The target was a lipocalin-like domain-containing protein from the Pseudomonas fluorescens group, possibly a single domain of it.

Target sequence: MKLTNPSQTLKPLVCELIGAWRLIEYSVVPLSSPTKHHPLGTRPEGLIIYEQHFMAVHIAGNPLATTAIARQPMAYSGHYTYDERNAVITHHIQLSTYEAWANTDQCRHISIEGNRLQLRSVNPITQDDQAVHATLVWEKQA

Starting antibody Fv, numbered sequentially along each chain: VH: QVQLVESGAEVKKPGSSVKVSCKASGGTFNKYTISWVRQAPGRGLEWMGRFIPLYSRANYAQNFPGRVTITADKSTSTVYMELRSLTSDDTAVYYCARAKLFSALDVWGQGTMVTVSS VL: AIRMTQSPSTLSASVGDRVTITCRASQTVGIDLAWYQQKPGKAPKLLIYDAVVLESGVPSRFSGSGSGTEFTLTISSLQPDDFATYYCQQYFGNLPRTFGQGTRLEIK

Here is the predicted structure of the unmutated complex.
């Protein structure tokens, strides 16, 4: 049997997920407008860490952002579960700087390719009373 | 301005191979993936695979098992698609197209007609 | 692979009409869906990405909607330049990309 390249080797995606990832893009698309925005600009800063049972994330705020939630840092942590079949990761949040998310489940569509990770909201999320789809792209630390 | 320029049309015999090139200009080669998409006359679009220059990796559609190889020469910003064991069913226009990772195909080459006839 | 099914396969309409084309995925693709326009002898052109976002330079009469498994492309007031074939395409996760079979929009 011949494998075509390393990216097609059968390997559990959870193994690729484990580690620390730096934020490289943060974008939102409001349901009220088909315009994509980058609330944290072109050089967002953040770190997400997955270990076997827990995850933690810290995203720096942008003081010049037009929305209040993007001006403040966002940090949360908890457990997670990963449905590889449907490409859904669920963050079971225990602690959150955004109180509305404490003790909630936040589902994300997940894509991993090499050292890149994309997390997209499954359902619209509320930011400053506006429903949006959020997309975060991360790069694994070398 | 970003452009993808493909190699010229080809006429091939059944059983042979074809290698189509796609030269990218006007952008950062490592920021984008290059996909190959073909279209038989009067038919729809069929994604064949892509090359990811940043990781030197390729992914392939399942319906070309072992017949497609996608490679690149980063020094010339050129991606190649080789299709082997040609049959008349492979007669099509072959497009290259680029996308950011995890995104849609925003720039397309002009297409390369490959005709397979005996 | 994720199967993408468009309806209708052919659509006849007049200039000024509101036109709706539907795309259905065999499993969720979230919002990882694009719409392309193709005219005879030309390469496809990206219209809509991320289900709803209008590509730069595309007229505002084009709009996209939907998420998950059901998506719609709408042309609010059809212009002569809009007679073409339209394709949806998913780019969900690490799965092979797939296109819908196409919808040919014809002048009535």
């Amino acid at each position: 049997m011949k494998l075509t390249n390393p990216s097609q080797t059968l390997k559990p995606l959870v193994c690729e997920l484990i580690g620390a990832w730096r934020l490289i893009e943060y974008s939102v698309v409001p349901l009220s407008s088909p315009t994509k925005h980058h609330p944290l600009g072109t050089r967002p800063e953040g770190l997400i860490i997955y270990e076997q049972h827990f995850m933690a994330v810290h995203i720096a705020g942008n003081p010049l952002a037009t929305t209040a939630i993007a001006r403040q840092p966002m940090a949360y942590s908890g457990h997670y579960t990963y449905d590889e079949r449907n490409a859904v990761i669920t963050h079971h949040i225990q602690l959150s700087t955004y109180e509305a998310w404490a003790n909630t489940d936040q589902c994300r569509h997940i894509s991993i390719e090499g050292n890149r990770l994309q997390l997209r909201s499954v359902n619209p999320i509320t930011q400053d009373d506006q429903a949006v789809h959020a997309t975060l792209v991360w790069e694994k630390q070398a | 301005q970003v452009q993808l320029v493909e190699s010229g049309a080809e006429v091939k015999k059944p059983g042979s191979s074809v290698k189509v090139s796609c030269k990218a200009s006007g952008g950062t080669f490592n920021k984008y993936t290059i996909s190959w998409v073909r279209q038989a006359p009067g038919r729809g679009l069929e994604w064949m695979g892509r090359f990811i220059p940043l990781y030197s990796r390729a992914n392939y559609a399942q319906n070309f098992p072992g017949r497609v190889t996608i490679t690149a020469d980063k020094s010339t910003s050129t991606v190649y698609m080789e299709l082997r064991s040609l049959t008349s069913d492979d007669t099509a226009v072959y497009y290259c197209a680029r996308a950011k990772l995890f995104s849609a195909l925003d720039v397309w080459g002009q297409g390369t007609m490959v005709t397979v006839s005996s | 692979a994720i199967r993408m099914t468009q309806s209708p396969s052919t659509l006849s309409a007049s200039v000024g009409d509101r036109v709706t084309i539907t795309c259905r995925a065999s499993q969720t693709v979230g919002i990882d869906l694009a719409w392309y326009q193709q005219k005879p002898g030309k390469a496809p052109k990206l219209l809509i990405y991320d289900a709803v976002v209008l590509e730069s330079g595309v007229p505002s009469r084009f709009s996209g909607s939907g998420s998950g498994t059901e998506f719609t492309l709408t042309i609010s007031s059809l212009q002569p330049d809009d007679f073409a074939t339209y394709y949806c395409q998913q780019y969900f996760g690490n799965l092979p990309r797939t296109f819908g079979q196409g919808t040919r929009l014809e002048i009535k």

All structures and binding effects described here were predicted by computation, not measured.

The first design combined heavy-chain L54M with light-chain D50Y and was computed to be unfavorable relative to the start. Heavy-chain Leu54 (CDR-H2) had only grazed target Arg116, whereas light-chain Asp50 (CDR-L2) had formed salt bridges with target Lys36 and Arg120. The edited complex could not be modelled reliably. Loss of the negative charge was a plausible cause, but the edits were not separated.

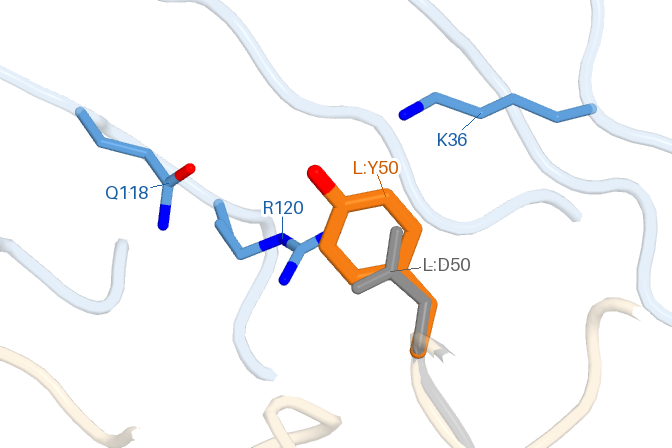
Light-chain D50Y, laid onto the earlier pose near target Lys36, Gln118 and Arg120, with the old side chain gray, the new one orange and target residues blue. Dashes in these pictures mark polar contacts in a single prediction; the text counts only contacts that most of the models share.

Light-chain D50E came out behind the start in the prediction, and its binding orientation was uncertain. Glutamate kept the charge but added a methylene group, suggesting that pairing with target Lys36 and Arg120 also depended on aspartate's short reach.

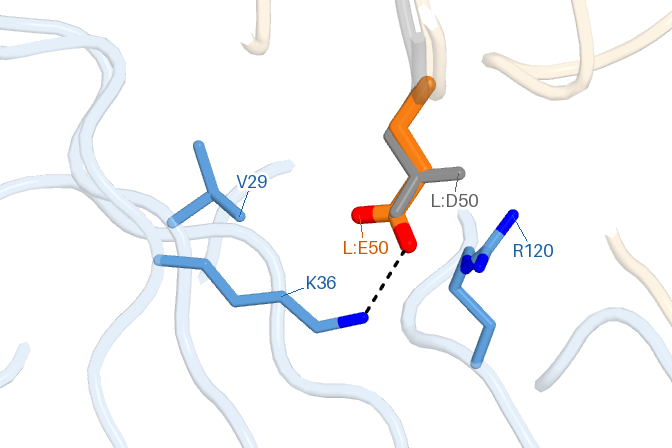
Light-chain D50E with target Val29, Lys36 and Arg120.

With light-chain D50N, computed binding went down, and no dependable arrangement emerged. Asparagine is close to aspartate in size but neutral, so shape alone apparently could not replace the salt bridges to target Lys36 and Arg120.

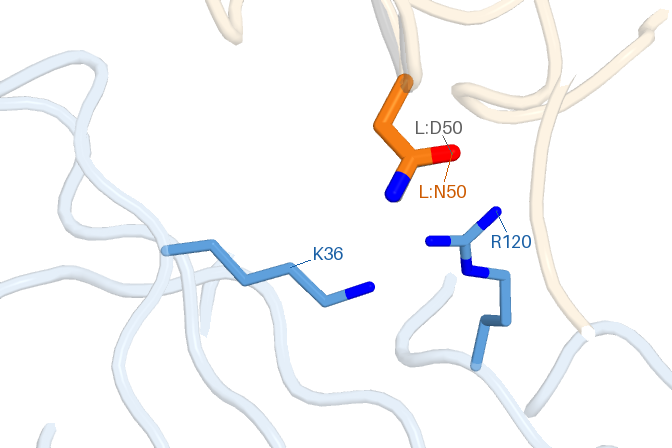
Light-chain D50N, laid onto the earlier pose near target Lys36 and Arg120.

Light-chain I31L and Y91K together were predicted to destabilize the complex. Ile31 (CDR-L1) had rested against target Arg120 and His133, while Tyr91 (CDR-L3) had no persistent target contact. The new contacts could not be established. Altered branching at position 31 or the added positive charge could have been responsible.

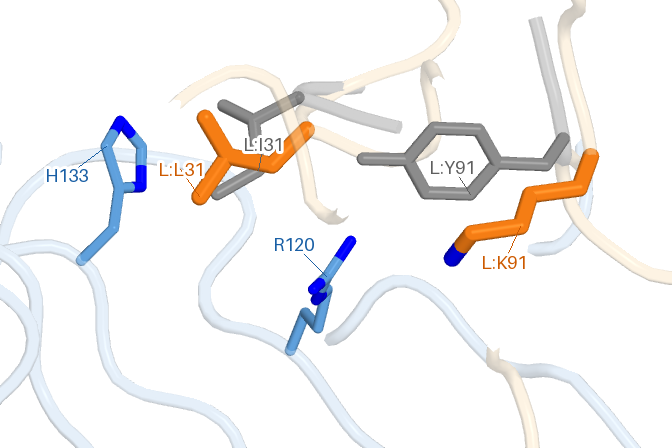
Light-chain I31L and Y91K with target Arg120 and His133.

Light-chain D50Q was predicted to be harmful and left the binder's placement unresolved. Glutamine is both longer than aspartate and uncharged, consistent with target Lys36 and Arg120 preferring a short, acidic partner.

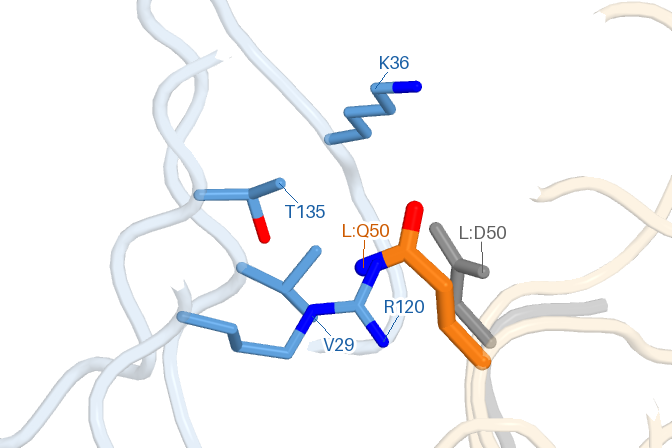
Light-chain D50Q with target Val29, Lys36, Arg120 and Thr135.

A design carrying heavy-chain L54F and light-chain I31Y also fell behind the start in the prediction. Aromatic rings replaced the leucine at the edge of target Arg116 and the isoleucine against target Arg120 and His133. Crowding was possible, but without a trustworthy model neither edit could be singled out.

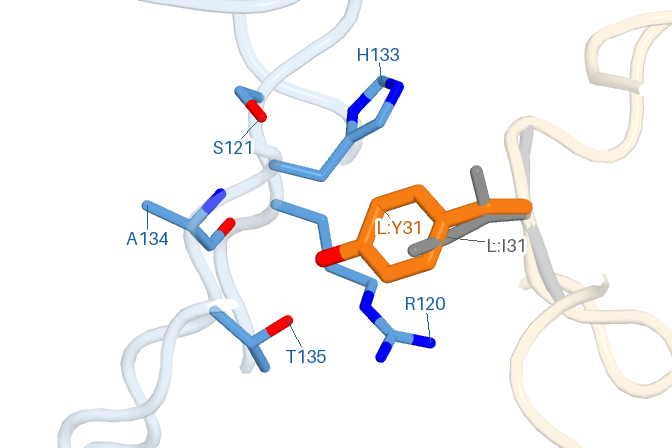
Light-chain I31Y, laid onto the earlier pose near target Arg120, His133 and Thr135.

Computed binding went down with light-chain N94F. Asn94 (CDR-L3) had hydrogen-bonded to the backbone of Ile112, in a target strand. A phenylalanine side chain cannot make that bond, which may explain why the prediction did not settle on an orientation.

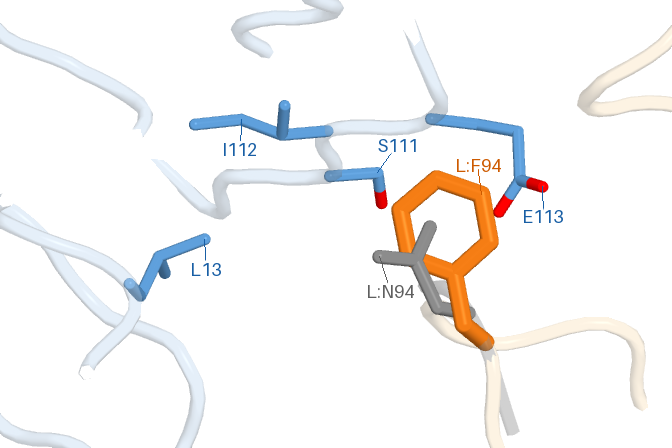
Light-chain N94F with target Leu13, Ser111, Ile112 and Glu113.

The light-chain pair I31N and N94G was computed to be unfavorable, again without a reliable structure. One edit put a polar group in place of the hydrocarbon against target Arg120 and His133, and the other removed the side chain at the hydrogen bond to target Ile112. Either could have mattered. The starting Fv remained the best design so far.

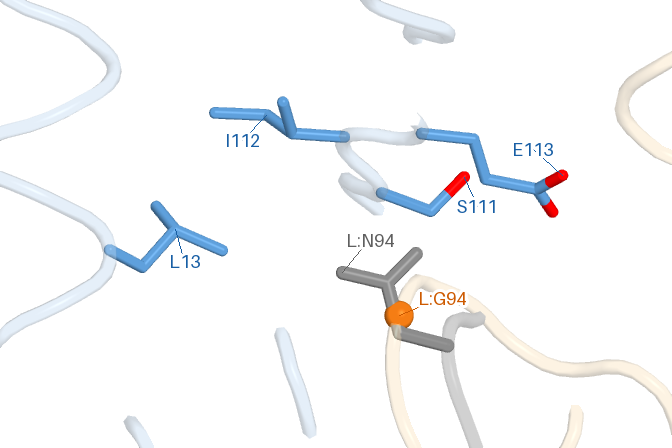
Light-chain N94G with target Leu13, Ser111, Ile112 and Glu113.

Light-chain G93Y was predicted to stabilize the complex. Gly93 (CDR-L3) had only brushed target Ser111, whereas tyrosine lay against both Ser111 and Ala87. These small strand residues probably left room for a ring to cover surface that glycine could not reach. The edit was carried forward.

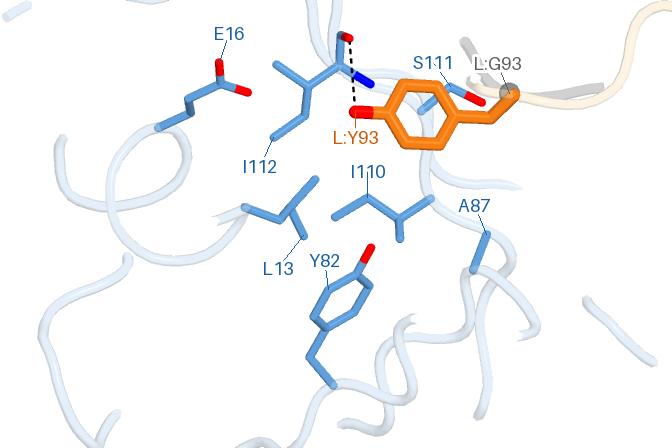
Light-chain G93Y with target Leu13, Ala87, Ser111 and Ile112.

Adding light-chain V52I gave a design that came out ahead in the prediction. Val52 (CDR-L2) had contacted target Pro34, and isoleucine kept that contact while reaching Val29 and Leu31. The extra carbon likely improved coverage of this hydrophobic patch, where a strand runs into a loop. Light-chain Thr28 also gained contact with target Asn86. This became the best design so far.

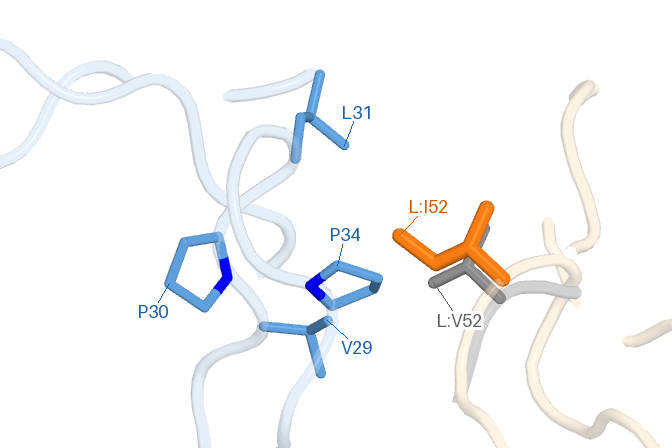
Light-chain V52I with target Val29, Pro30, Leu31 and Pro34.

Heavy-chain Y55N and K100E, added together, were predicted to be helpful, and both were retained. Tyr55 (CDR-H2) had lain against target loop residues Gly114 and Asn115 and hydrogen-bonded to the latter. The smaller asparagine hydrogen-bonded to target Glu113 instead. Heavy-chain Leu54 settled against target Arg116, while heavy-chain Arg57 lost its salt bridge with Glu113. Position 100 (CDR-H3) made no lasting target contact as lysine or glutamate, although the charge reversal might have suited the target's arginines at a distance. The gain could not be assigned to either edit.

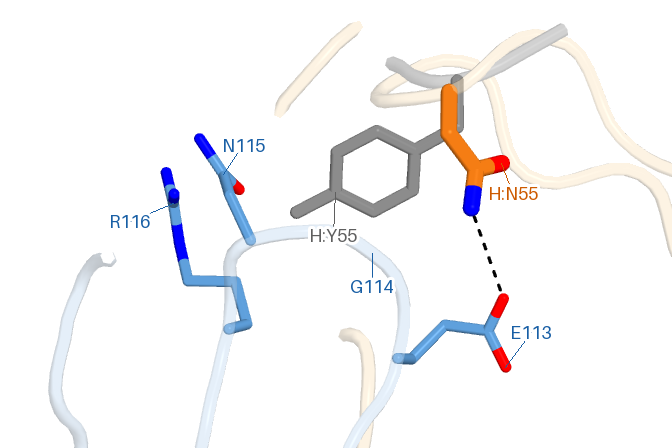
Heavy-chain Y55N with target Glu113, Gly114, Asn115 and Arg116.

With light-chain D32F and L95Y, computed binding fell sharply below that of the best design so far. Asp32 (CDR-L1) had formed a salt bridge with target Arg120, whereas Leu95 (CDR-L3) had no consistent target contact. The complex could no longer be modelled with confidence, and the lost charge pair was the more obvious suspect.

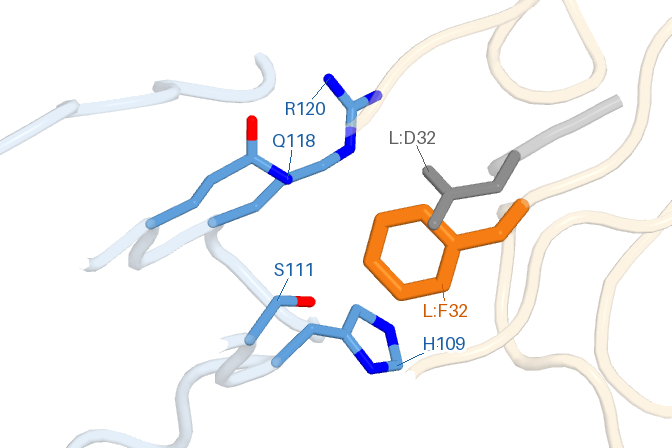
Light-chain D32F with target His109, Ser111, Gln118 and Arg120.

Light-chain D32F alone was also predicted to be very harmful and left the orientation uncertain. It was therefore sufficient for a large loss without L95Y. A bulky, neutral ring apparently could not stand in for the carboxylate paired with target Arg120.

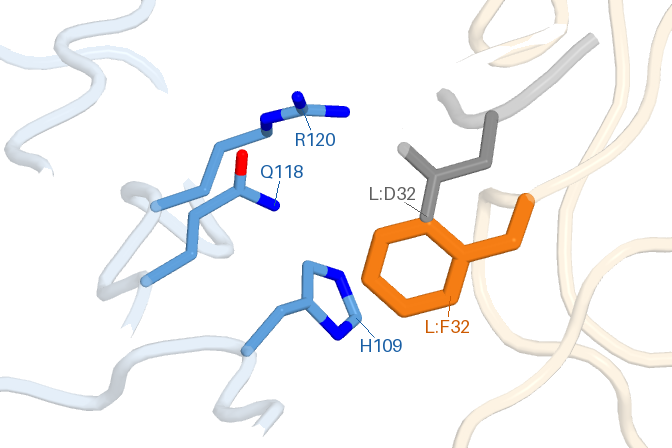
Light-chain D32F with target His109, Gln118 and Arg120.

Light-chain D50F came out far behind the best design so far in the prediction. In that design, Asp50 paired with target Arg120 but no longer with Lys36. Phenylalanine made only glancing contact with Arg120, and the binder shifted. Heavy-chain Ile52 lost contact with target Glu113, heavy-chain Asn55 met target Gly114, and heavy-chain Arg57 came close to the like-charged target Lys11. A new salt bridge between light-chain Arg97 and target Glu113 did not compensate. Asp50 thus appeared to help hold the whole Fv in position.

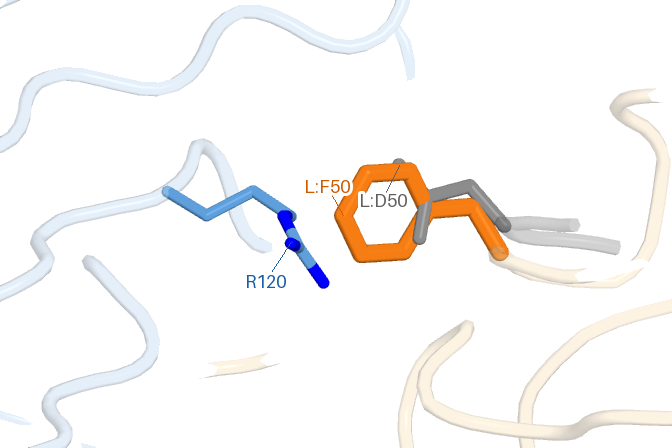
Light-chain D50F with target Arg120.

The best design overall carried light-chain G93Y and V52I with heavy-chain Y55N and K100E. It came out far ahead of the start in the prediction, with a confidently modelled interface.

Final sequence: VH: QVQLVESGAEVKKPGSSVKVSCKASGGTFNKYTISWVRQAPGRGLEWMGRFIPLNSRANYAQNFPGRVTITADKSTSTVYMELRSLTSDDTAVYYCARAELFSALDVWGQGTMVTVSS VL: AIRMTQSPSTLSASVGDRVTITCRASQTVGIDLAWYQQKPGKAPKLLIYDAIVLESGVPSRFSGSGSGTEFTLTISSLQPDDFATYYCQQYFYNLPRTFGQGTRLEIK

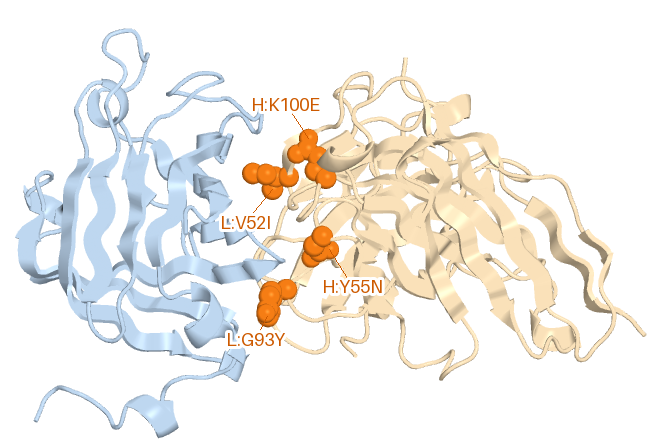
The whole final complex, with the target pale blue, the binder pale orange and side chains that differ from the start as orange spheres.

Overall, the predictions favored short, acidic side chains at light-chain positions 32 and 50, facing target Arg120, with light-chain Ile31 against Arg120 and His133. Target Glu113 was met by a positive charge (heavy-chain Arg50), a hydrogen-bond donor (heavy-chain Asn55) and nonpolar packing (heavy-chain Ile52, Leu101 and Phe102), while heavy-chain Leu54, Leu101 and Phe102 covered target Arg116. Of these heavy-chain residues, only Leu54 and position 55 were varied, and never alone.

The predictions also favored fuller packing at two light-chain sites. Isoleucine at position 52, beside Val53, suited the patch of target Val29, Leu31 and Pro34. Tyrosine at position 93 ended up against target Leu13, Ser111 and Ile112, while its neighbor Phe92 covered target Asn86, Ala87 and His109.

The predictions argued against lengthening or neutralizing light-chain Asp50 and against phenylalanine at light-chain positions 32 and 94, although Asn94's hydrogen bond was not among the final contacts. Replacing light-chain Ile31 was more tentatively disfavored, because it was only tried alongside other edits.